The target is a bacterial CheW-like domain-containing protein, and the sequence used here may cover just one of its domains. The binding site lies mostly on beta strands, with a little helix and some loop alongside, and it mixes hydrophobic side chains with charged ones.

Target sequence: MEKRNMESKEERQILVFRLGSEELGLDISCVREVLRPQEICPLPKAPQFVEGVINLRGQIVALIDLRKKLHAKAIEDEPRRIIVCKVNQFIVGFTVNSLKGIIALSRKEIKPPPEVMEGQREAEVLSGIASVGGRMIPILNVEHLLTKKEAGDLAAVEP

The starting design is a helical minibinder of 82 residues: GPSREQVEEIIEEIYREFQELQKVLAKFNPSKLFDNFKDYVSAIIKRLGVTADQLLEVLQSLDEDRYDRKFRIALKVALDLQ

Here is the predicted structure of the unmutated complex.
């Protein structure tokens, strides 16, 4: 009972989703909204990782192709979902294949990425790795997904 | 089928249950919060003859500040999994 009260104060809620054949997570504290597929307005001059924009209640929101950012294998035939997040000063959407649920994790259940991954881009964009039911779920650090240049390019798209 | 006002009342009932689950499970089994909530939402849909789409439609029409962000996201994910 006592240990659970302390662990619940450090608990994080993670939105679990599928990207290709992988399961990943996002801390729900940065999630603004979850959307079903919408018509995407392409931007011909946008950076390659940007799929386009959507209009969310009058606000223009850039959609980031998370598969390209993470070099994930694309599954083109499945319905897509949009996870809208606040990233620093931006509101952006990440397109994913499906949602899997929300899990609550203590700090003990989230471990740093393995040392073998040090120096790799994949490790740089993770805040940790959770082990849930024998499955490993990498947790994204959304504030590390964009370089300073990419954030600047995105600011030009979202006036 | 249920009216928009009736669907709003159902969402309010679901919100109260979400708050109660948070209080109870935060002490004992916080990792079970979403699964219990999802099962409750499924039961409401079945018992009251409301659809996930009807709930989602009304939820999306409400002011963003009407319900806290964690509830709105949890309900949308639960409805998506129906």
């Amino acid at each position: 009972m006592e240990k659970r009260n302390m662990e619940s104060k450090e608990e994080r809620q993670i939105l679990v989703f599928r990207l290709g054949s992988e399961e990943l997570g996002l801390d729900i504290s940065c999630v603004r909204e979850v959307l079903r597929p919408q018509e995407i307005c392409p931007l011909p001059k946008a950076p390659q990782f940007v799929e386009g924009v959507i209009n969310l209640r009058g606000q223009i929101v850039a959609l980031i192709d998370l598969r390209k950012k993470l070099h994930a294998k694309a599954i083109e035939d499945e319905p897509r979902r949009i996870i809208v997040c606040k990233v620093n000063q931006f509101i952006v959407g990440f397109t994913v294949n499906s949602l899997k649920g929300i899990i609550a994790l203590s700090r003990k259940e989230i471990k740093p990425p393995p040392e073998v991954m040090e120096g790799q881009r994949e490790a740089e964009v993770l805040s940790g790795i959770a082990s849930v039911g024998g499955r490993m779920i990498p947790i994204l650090n959304v504030e590390h997904l964009l370089t300073k240049k990419e954030a600047g390019d995105l600011a030009a798209v979202e006036p | 089928g249920p009216s928009r006002e009736q669907v709003e009342e159902i969402i309010e009932e679901i919100y109260r249950e979400f708050q109660e689950l948070q209080k109870v499970l935060a002490k004992f089994n916080p990792s079970k919060l979403f699964d219990n909530f999802k099962d409750y939402v499924s039961a409401i849909i079945k018992r009251l003859g409301v659809t996930a789409d009807q709930l989602l439609e009304v939820l999306q029409s409400l002011d963003e500040d009407r319900y806290d962000r964690k509830f709105r996201i949890a309900l949308k994910v639960a409805l998506d999994l129906q």

All structures and binding effects described here are computed predictions, with no laboratory measurement behind them.

At the start, the binder's helix 4 lies across the site, reaching from target I28 and V31 to target L15, I102 and R81. Helix 2 meets target E11, G101 and I102, while helix 3 faces target R36. Each trial makes one or more replacements in the binder and is compared with the baseline, the best design up to that point.

Problem: What does L33K, on helix 2, do to the starting design?

Solution: Predicted affinity is about the same. Binder L33 only grazes target Q13, and the lysine forms a salt bridge with target E11. An exposed charge pair may gain little over leaving both partners in water. The baseline keeps L33.

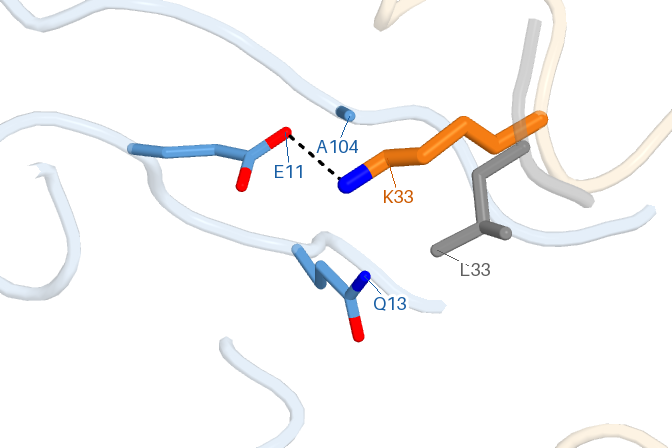
Binder L33K is shown with the old side chain in gray, the new one in orange, and target E11, Q13 and A104 in blue. Only one of the repeated predictions is pictured each time, with dashes for its possible hydrogen bonds; only those that persist from model to model count as bonds in the text.

Problem: How does F34Q+R72Y+D80Q, spanning helices 2 and 4, fare?

Solution: It brings a large predicted loss. In the baseline, binder F34 rests on target G101 and I102, binder R72 brushes target R32, and binder D80 pairs with target R36 and R81. The variant cannot be placed reliably on the target. Giving up an aromatic ring or an acid could each be costly, but the three replacements cannot be judged separately. None is kept.

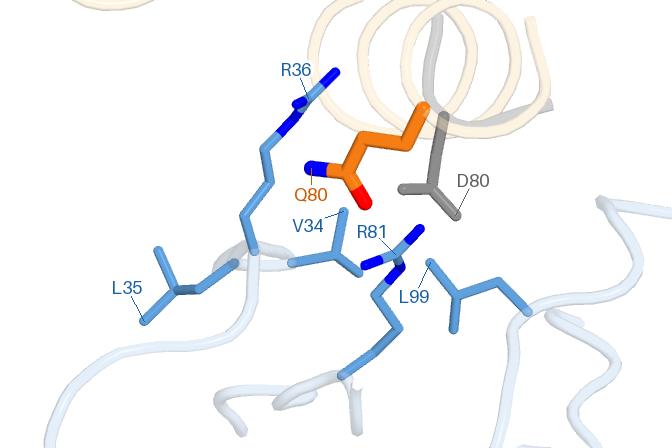
Binder D80Q is shown with target V34, L35, R36, R81 and L99.

Problem: What happens with K27Y on helix 1?

Solution: It is predicted to impair binding. Binder K27 has only slight contact with target R4 and N5, and the tyrosine variant has no dependable bound model. Such marginal contacts do not explain the loss. K27 stays.

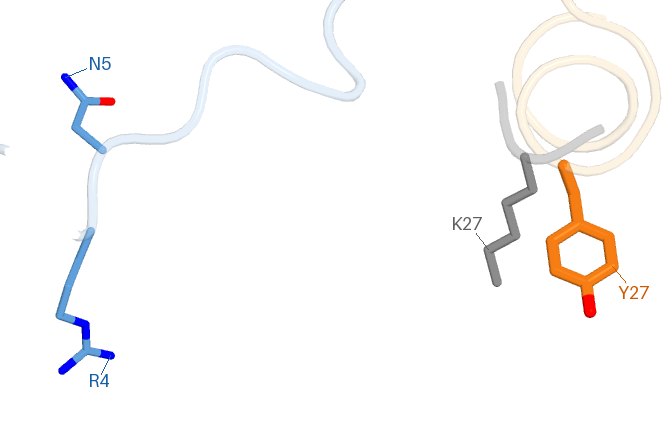
Binder K27Y is shown with target R4 and N5.

Problem: How does the design respond to V77P on helix 4?

Solution: Predicted affinity falls sharply. Binder V77 nestles against target L15, G101 and I102, a nonpolar patch well suited to valine. With proline, the binder's position becomes uncertain. Proline lacks the backbone NH needed for helical hydrogen bonding, so it probably distorts the helix where it meets the target. The valine is retained.

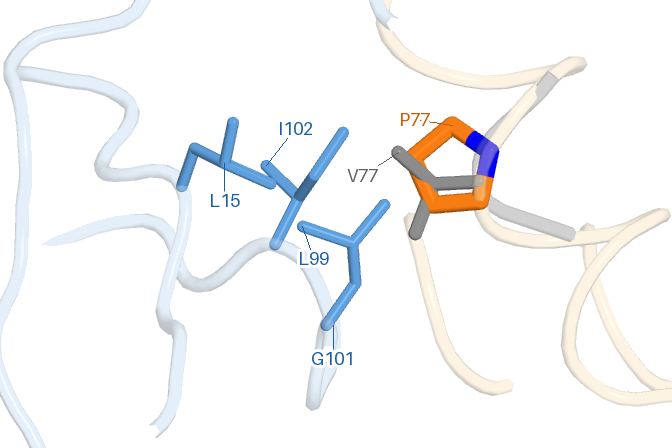
Binder V77P is laid onto the earlier design's pose, beside target L15, L99, G101 and I102.

Problem: What is the effect of Q60E on helix 3?

Solution: It comes out ahead in the prediction. Binder Q60 has no consistent partner on the target, whereas E60 forms a salt bridge with target R36. Binder K76 also gains a hydrogen bond to the backbone of target V34. Glutamate is nearly the same size as glutamine, so its negative charge is the likely cause. Q60E joins the baseline.

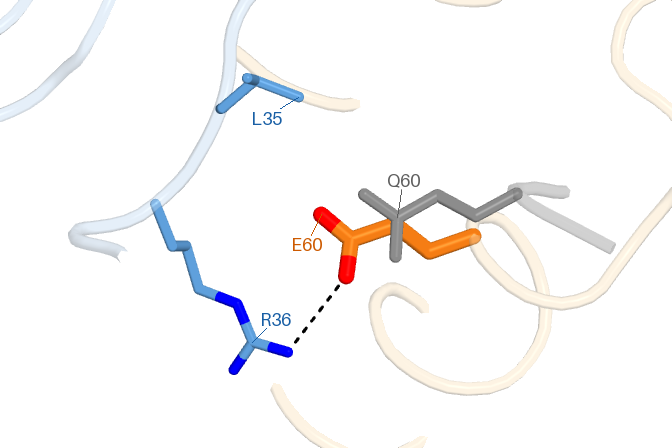
Binder Q60E is shown with target L35 and R36.

Problem: What about E57L, one turn earlier on the same helix?

Solution: Predicted affinity decreases. Neither glutamate nor leucine holds a lasting contact with the target here, but the salt bridge between binder E60 and target R36 disappears. Removing a nearby negative charge may make this face of the helix less attractive to the arginine. The replacement is dropped.

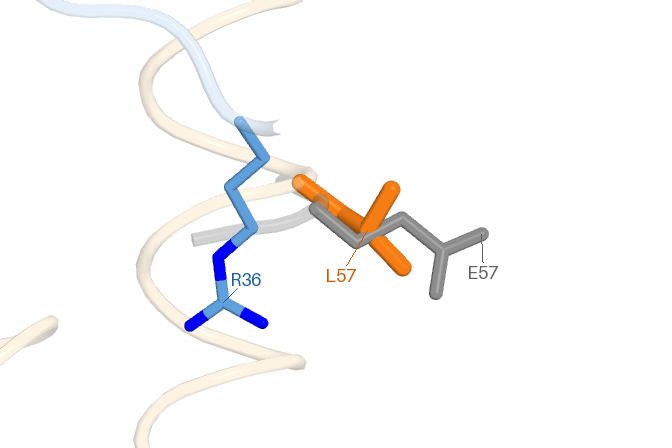
Binder E57L is shown with target R36.

Problem: Does L81Q, near the end of helix 4, make a difference?

Solution: It is predicted to impair binding severely. Binder L81 lies against target K100, and no trustworthy complex emerges with glutamine. Although lysine has a charged tip, its long hydrocarbon stem can support hydrophobic packing, which a polar amide probably provides less well. The baseline keeps L81.

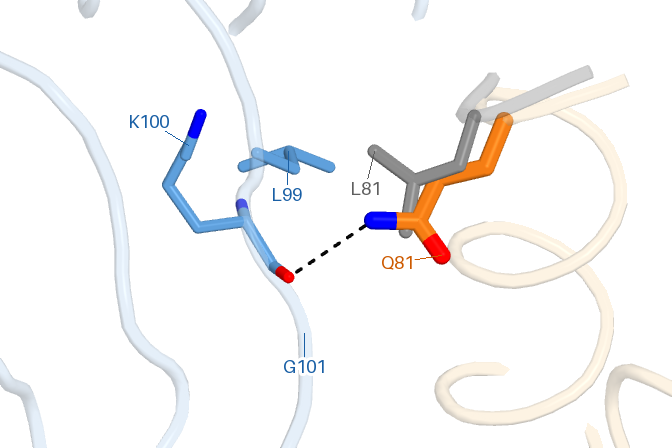
Binder L81Q is shown with target L99, K100 and G101.

Problem: Back on helix 3, what does E57D do?

Solution: It brings a large predicted gain. Where binder E57 has no steady partner, D57 makes a salt bridge with target R36. Relative to the baseline, binder V77 also picks up packing against target L15, and binder D80 against target L99.

Both acids carry the same charge, so geometry is the likely difference. Aspartate is one methylene shorter and may hold its carboxylate where the arginine can use it. Together with the leucine result, this suggests that both the charge and its placement matter. E57D is carried forward.

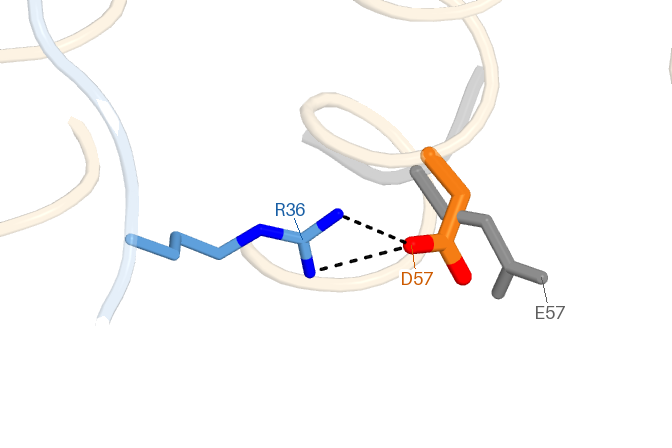
Binder E57D is shown with target R36.

Problem: How does F28N on helix 1 compare with the baseline?

Solution: Predicted affinity rises. Neither the phenylalanine nor the smaller, polar asparagine makes sustained contact with the target, so the contacts offer no explanation. An effect within the binder itself is possible. F28N enters the baseline.

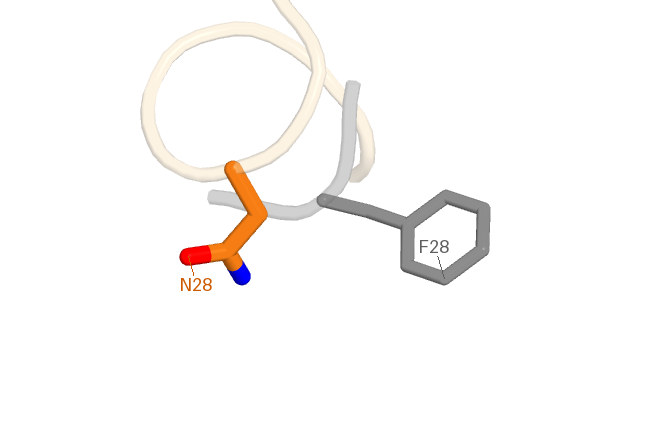
Binder F28N is shown with no target residue close enough to be drawn.

Problem: What follows from D53Y on helix 3?

Solution: Predicted binding is essentially unchanged. Binder D53 pairs with target R36 in the starting design but only skims it in this baseline, and tyrosine does the same. With binder D57 and E60 available to that arginine, a third acid may be dispensable. D53 remains.

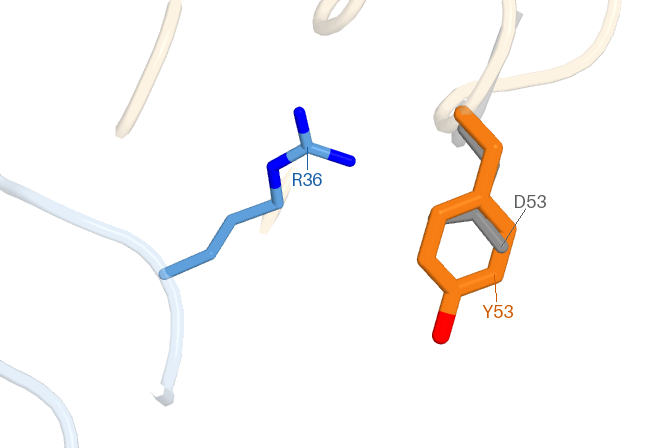
Binder D53Y is shown with target R36.

Problem: Does V24I on helix 1 shift the prediction?

Solution: Predicted affinity holds level. Isoleucine adds one carbon to a branched hydrophobic side chain, and neither residue engages the target consistently. The baseline keeps V24.

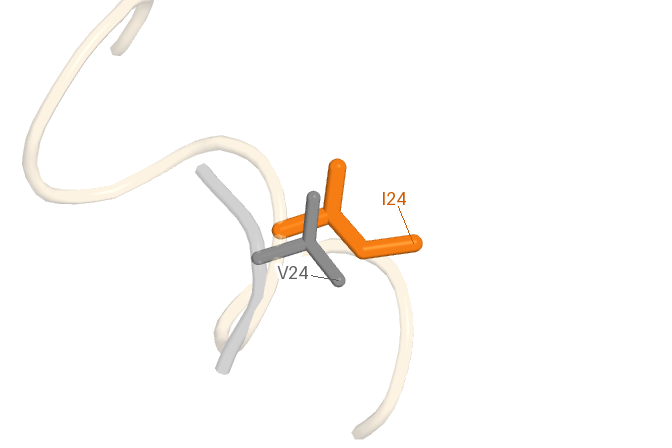
Binder V24I is shown with no target residue near enough to appear.

Problem: What does D53E, on helix 3, change?

Solution: There is no clear predicted gain or loss. Glutamate keeps the charge and adds reach, yet its contact with target R36 is as faint as that of aspartate. Three different side chains now perform alike at binder position 53, which suggests that it contributes little. The replacement is not kept.

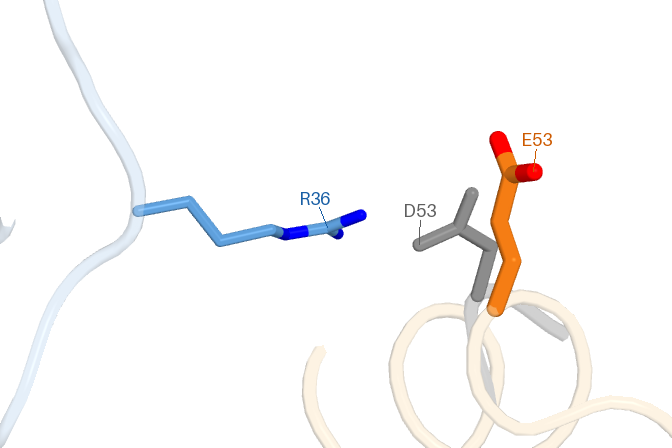
Binder D53E is shown with target R36.

Problem: How does E64P fare in the loop between helices 3 and 4?

Solution: It comes out about even in the prediction. Binder E64 packs against target R57 and forms a salt bridge with it, but also sits near the like charge of target E33. Proline keeps the packing and removes both the attraction and the repulsion, which may cancel out. Loops also tend to accept proline more readily than helices do. E64 stays.

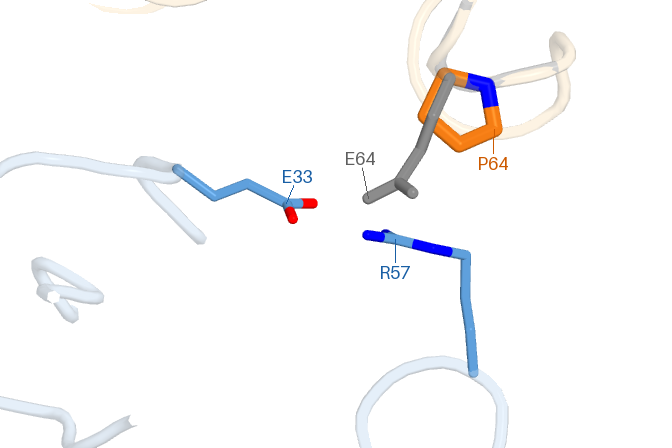
Binder E64P is shown with target E33 and R57.

Problem: What happens when helix 4 receives I73L+A74Y+K76A?

Solution: The combination is predicted to improve binding. Binder I73 contacts target I28 and V31, and L73 extends that packing to target E33 and V34. Binder A74 hardly reaches target I102, while Y74 lies against it and hydrogen bonds to target Q13. Binder K70 gains a hydrogen bond to the same glutamine.

Some contacts are given up. Binder K76 has a salt bridge with target E33 and a hydrogen bond to the backbone of target V34, whereas A76 merely brushes that valine. Binder V77 also loses its packing against target L99. Broader coverage of the hydrophobic surface plausibly outweighs these losses, though no single replacement can be given the credit. All three join the baseline.

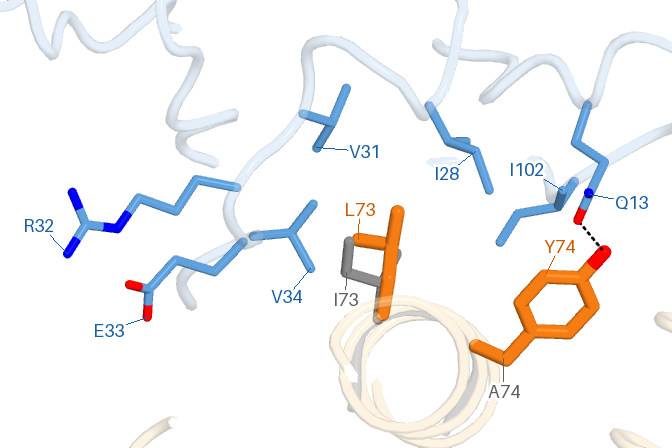
Binder I73L and A74Y are shown with target Q13, I28, V31, E33, V34 and I102.

Problem: What is the effect of Y74F on helix 4?

Solution: Predicted affinity barely moves. Removing the hydroxyl removes this residue's hydrogen bond to target Q13, but the phenylalanine ring packs against both target Q13 and I102. The hydroxyl therefore appears optional. The baseline retains Y74.

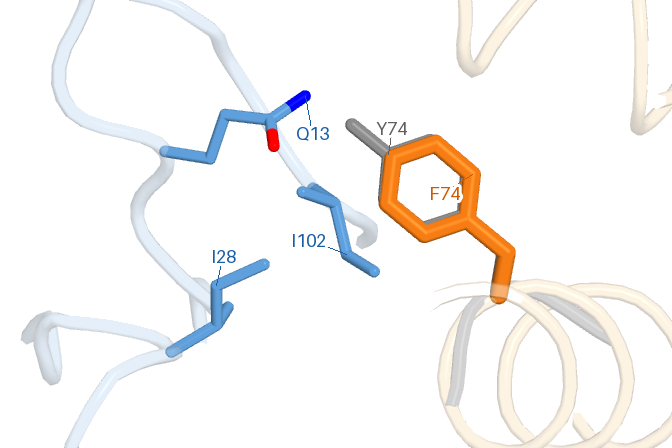
Binder Y74F is shown with target Q13, I28 and I102.

Problem: How does the design respond to L56Y on helix 3?

Solution: The prediction is roughly a tie. Both side chains lean on target R36. Tyrosine adds a hydrogen bond to the backbone of target V34, while the one between binder K70 and target Q13 is lost, so the two changes may offset each other. L56 is kept.

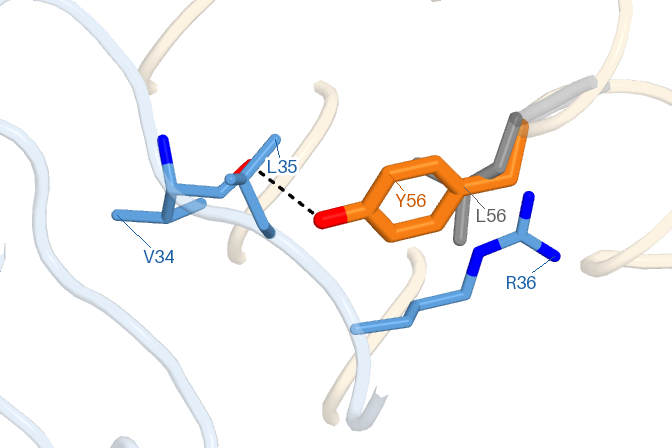
Binder L56Y is shown with target V34, L35 and R36.

Problem: What does F34M do on helix 2?

Solution: Predicted binding stays much the same. Binder F34 covers target G101 and I102, while methionine touches only the isoleucine, and binder V77 loses contact with target L15. A flexible nonpolar side chain seems to be an adequate substitute for the ring, but it offers no advantage and F34 remains.

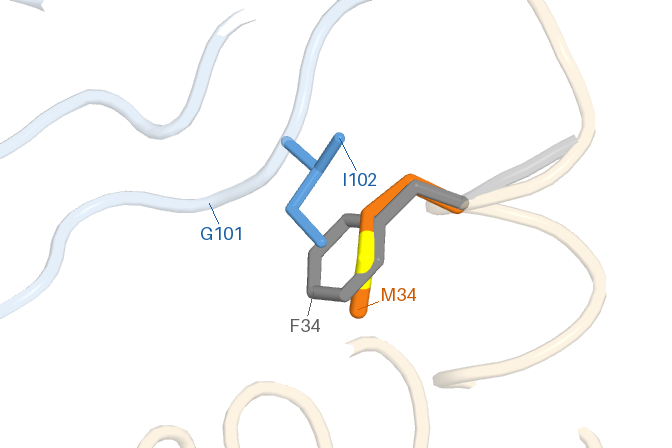
Binder F34M is shown with target G101 and I102.

The best design overall carries F28N+E57D+Q60E+I73L+A74Y+K76A. It comes out far ahead of the starting design in the prediction, and its interface is modelled with confidence.

Final sequence: GPSREQVEEIIEEIYREFQELQKVLAKNNPSKLFDNFKDYVSAIIKRLGVTADQLLDVLESLDEDRYDRKFRLYLAVALDLQ

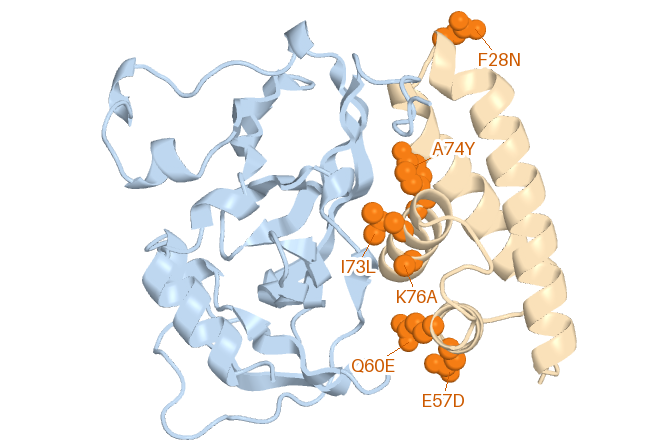
The final complex is shown with the target in pale blue, the binder in pale orange, and side chains that differ from the start as orange spheres.

So what does this target want from a binder? First, the predictions favor well-placed acids around target R36: aspartate at binder position 57 and glutamate at 60, with leucine or tyrosine at 56 packing alongside. Binder D53 also pairs with that arginine in the final model, but its position tolerates both replacements tried.

Second, they favor an intact helix 4 with a hydrophobic face. Binder L73 covers target I28, V31 and V34, binder V77 sits on target L15, V34, G101 and I102, and binder L81 rests on target K100. Target I102 also takes an aromatic ring from binder position 74 and a phenylalanine or methionine from binder position 34 on helix 2. The predicted benefit of binder L73, Y74 and A76 is established only for the group. Away from the interface, binder N28 is favored for reasons the contacts do not reveal.

The predictions argue against proline at binder position 77, glutamine at 81, leucine at 57, tyrosine at 27, and the combination F34Q+R72Y+D80Q. They also suggest that a new polar contact is not enough by itself: a salt bridge to target E11 leaves predicted affinity level, whereas both new salt bridges to target R36 come with predicted gains.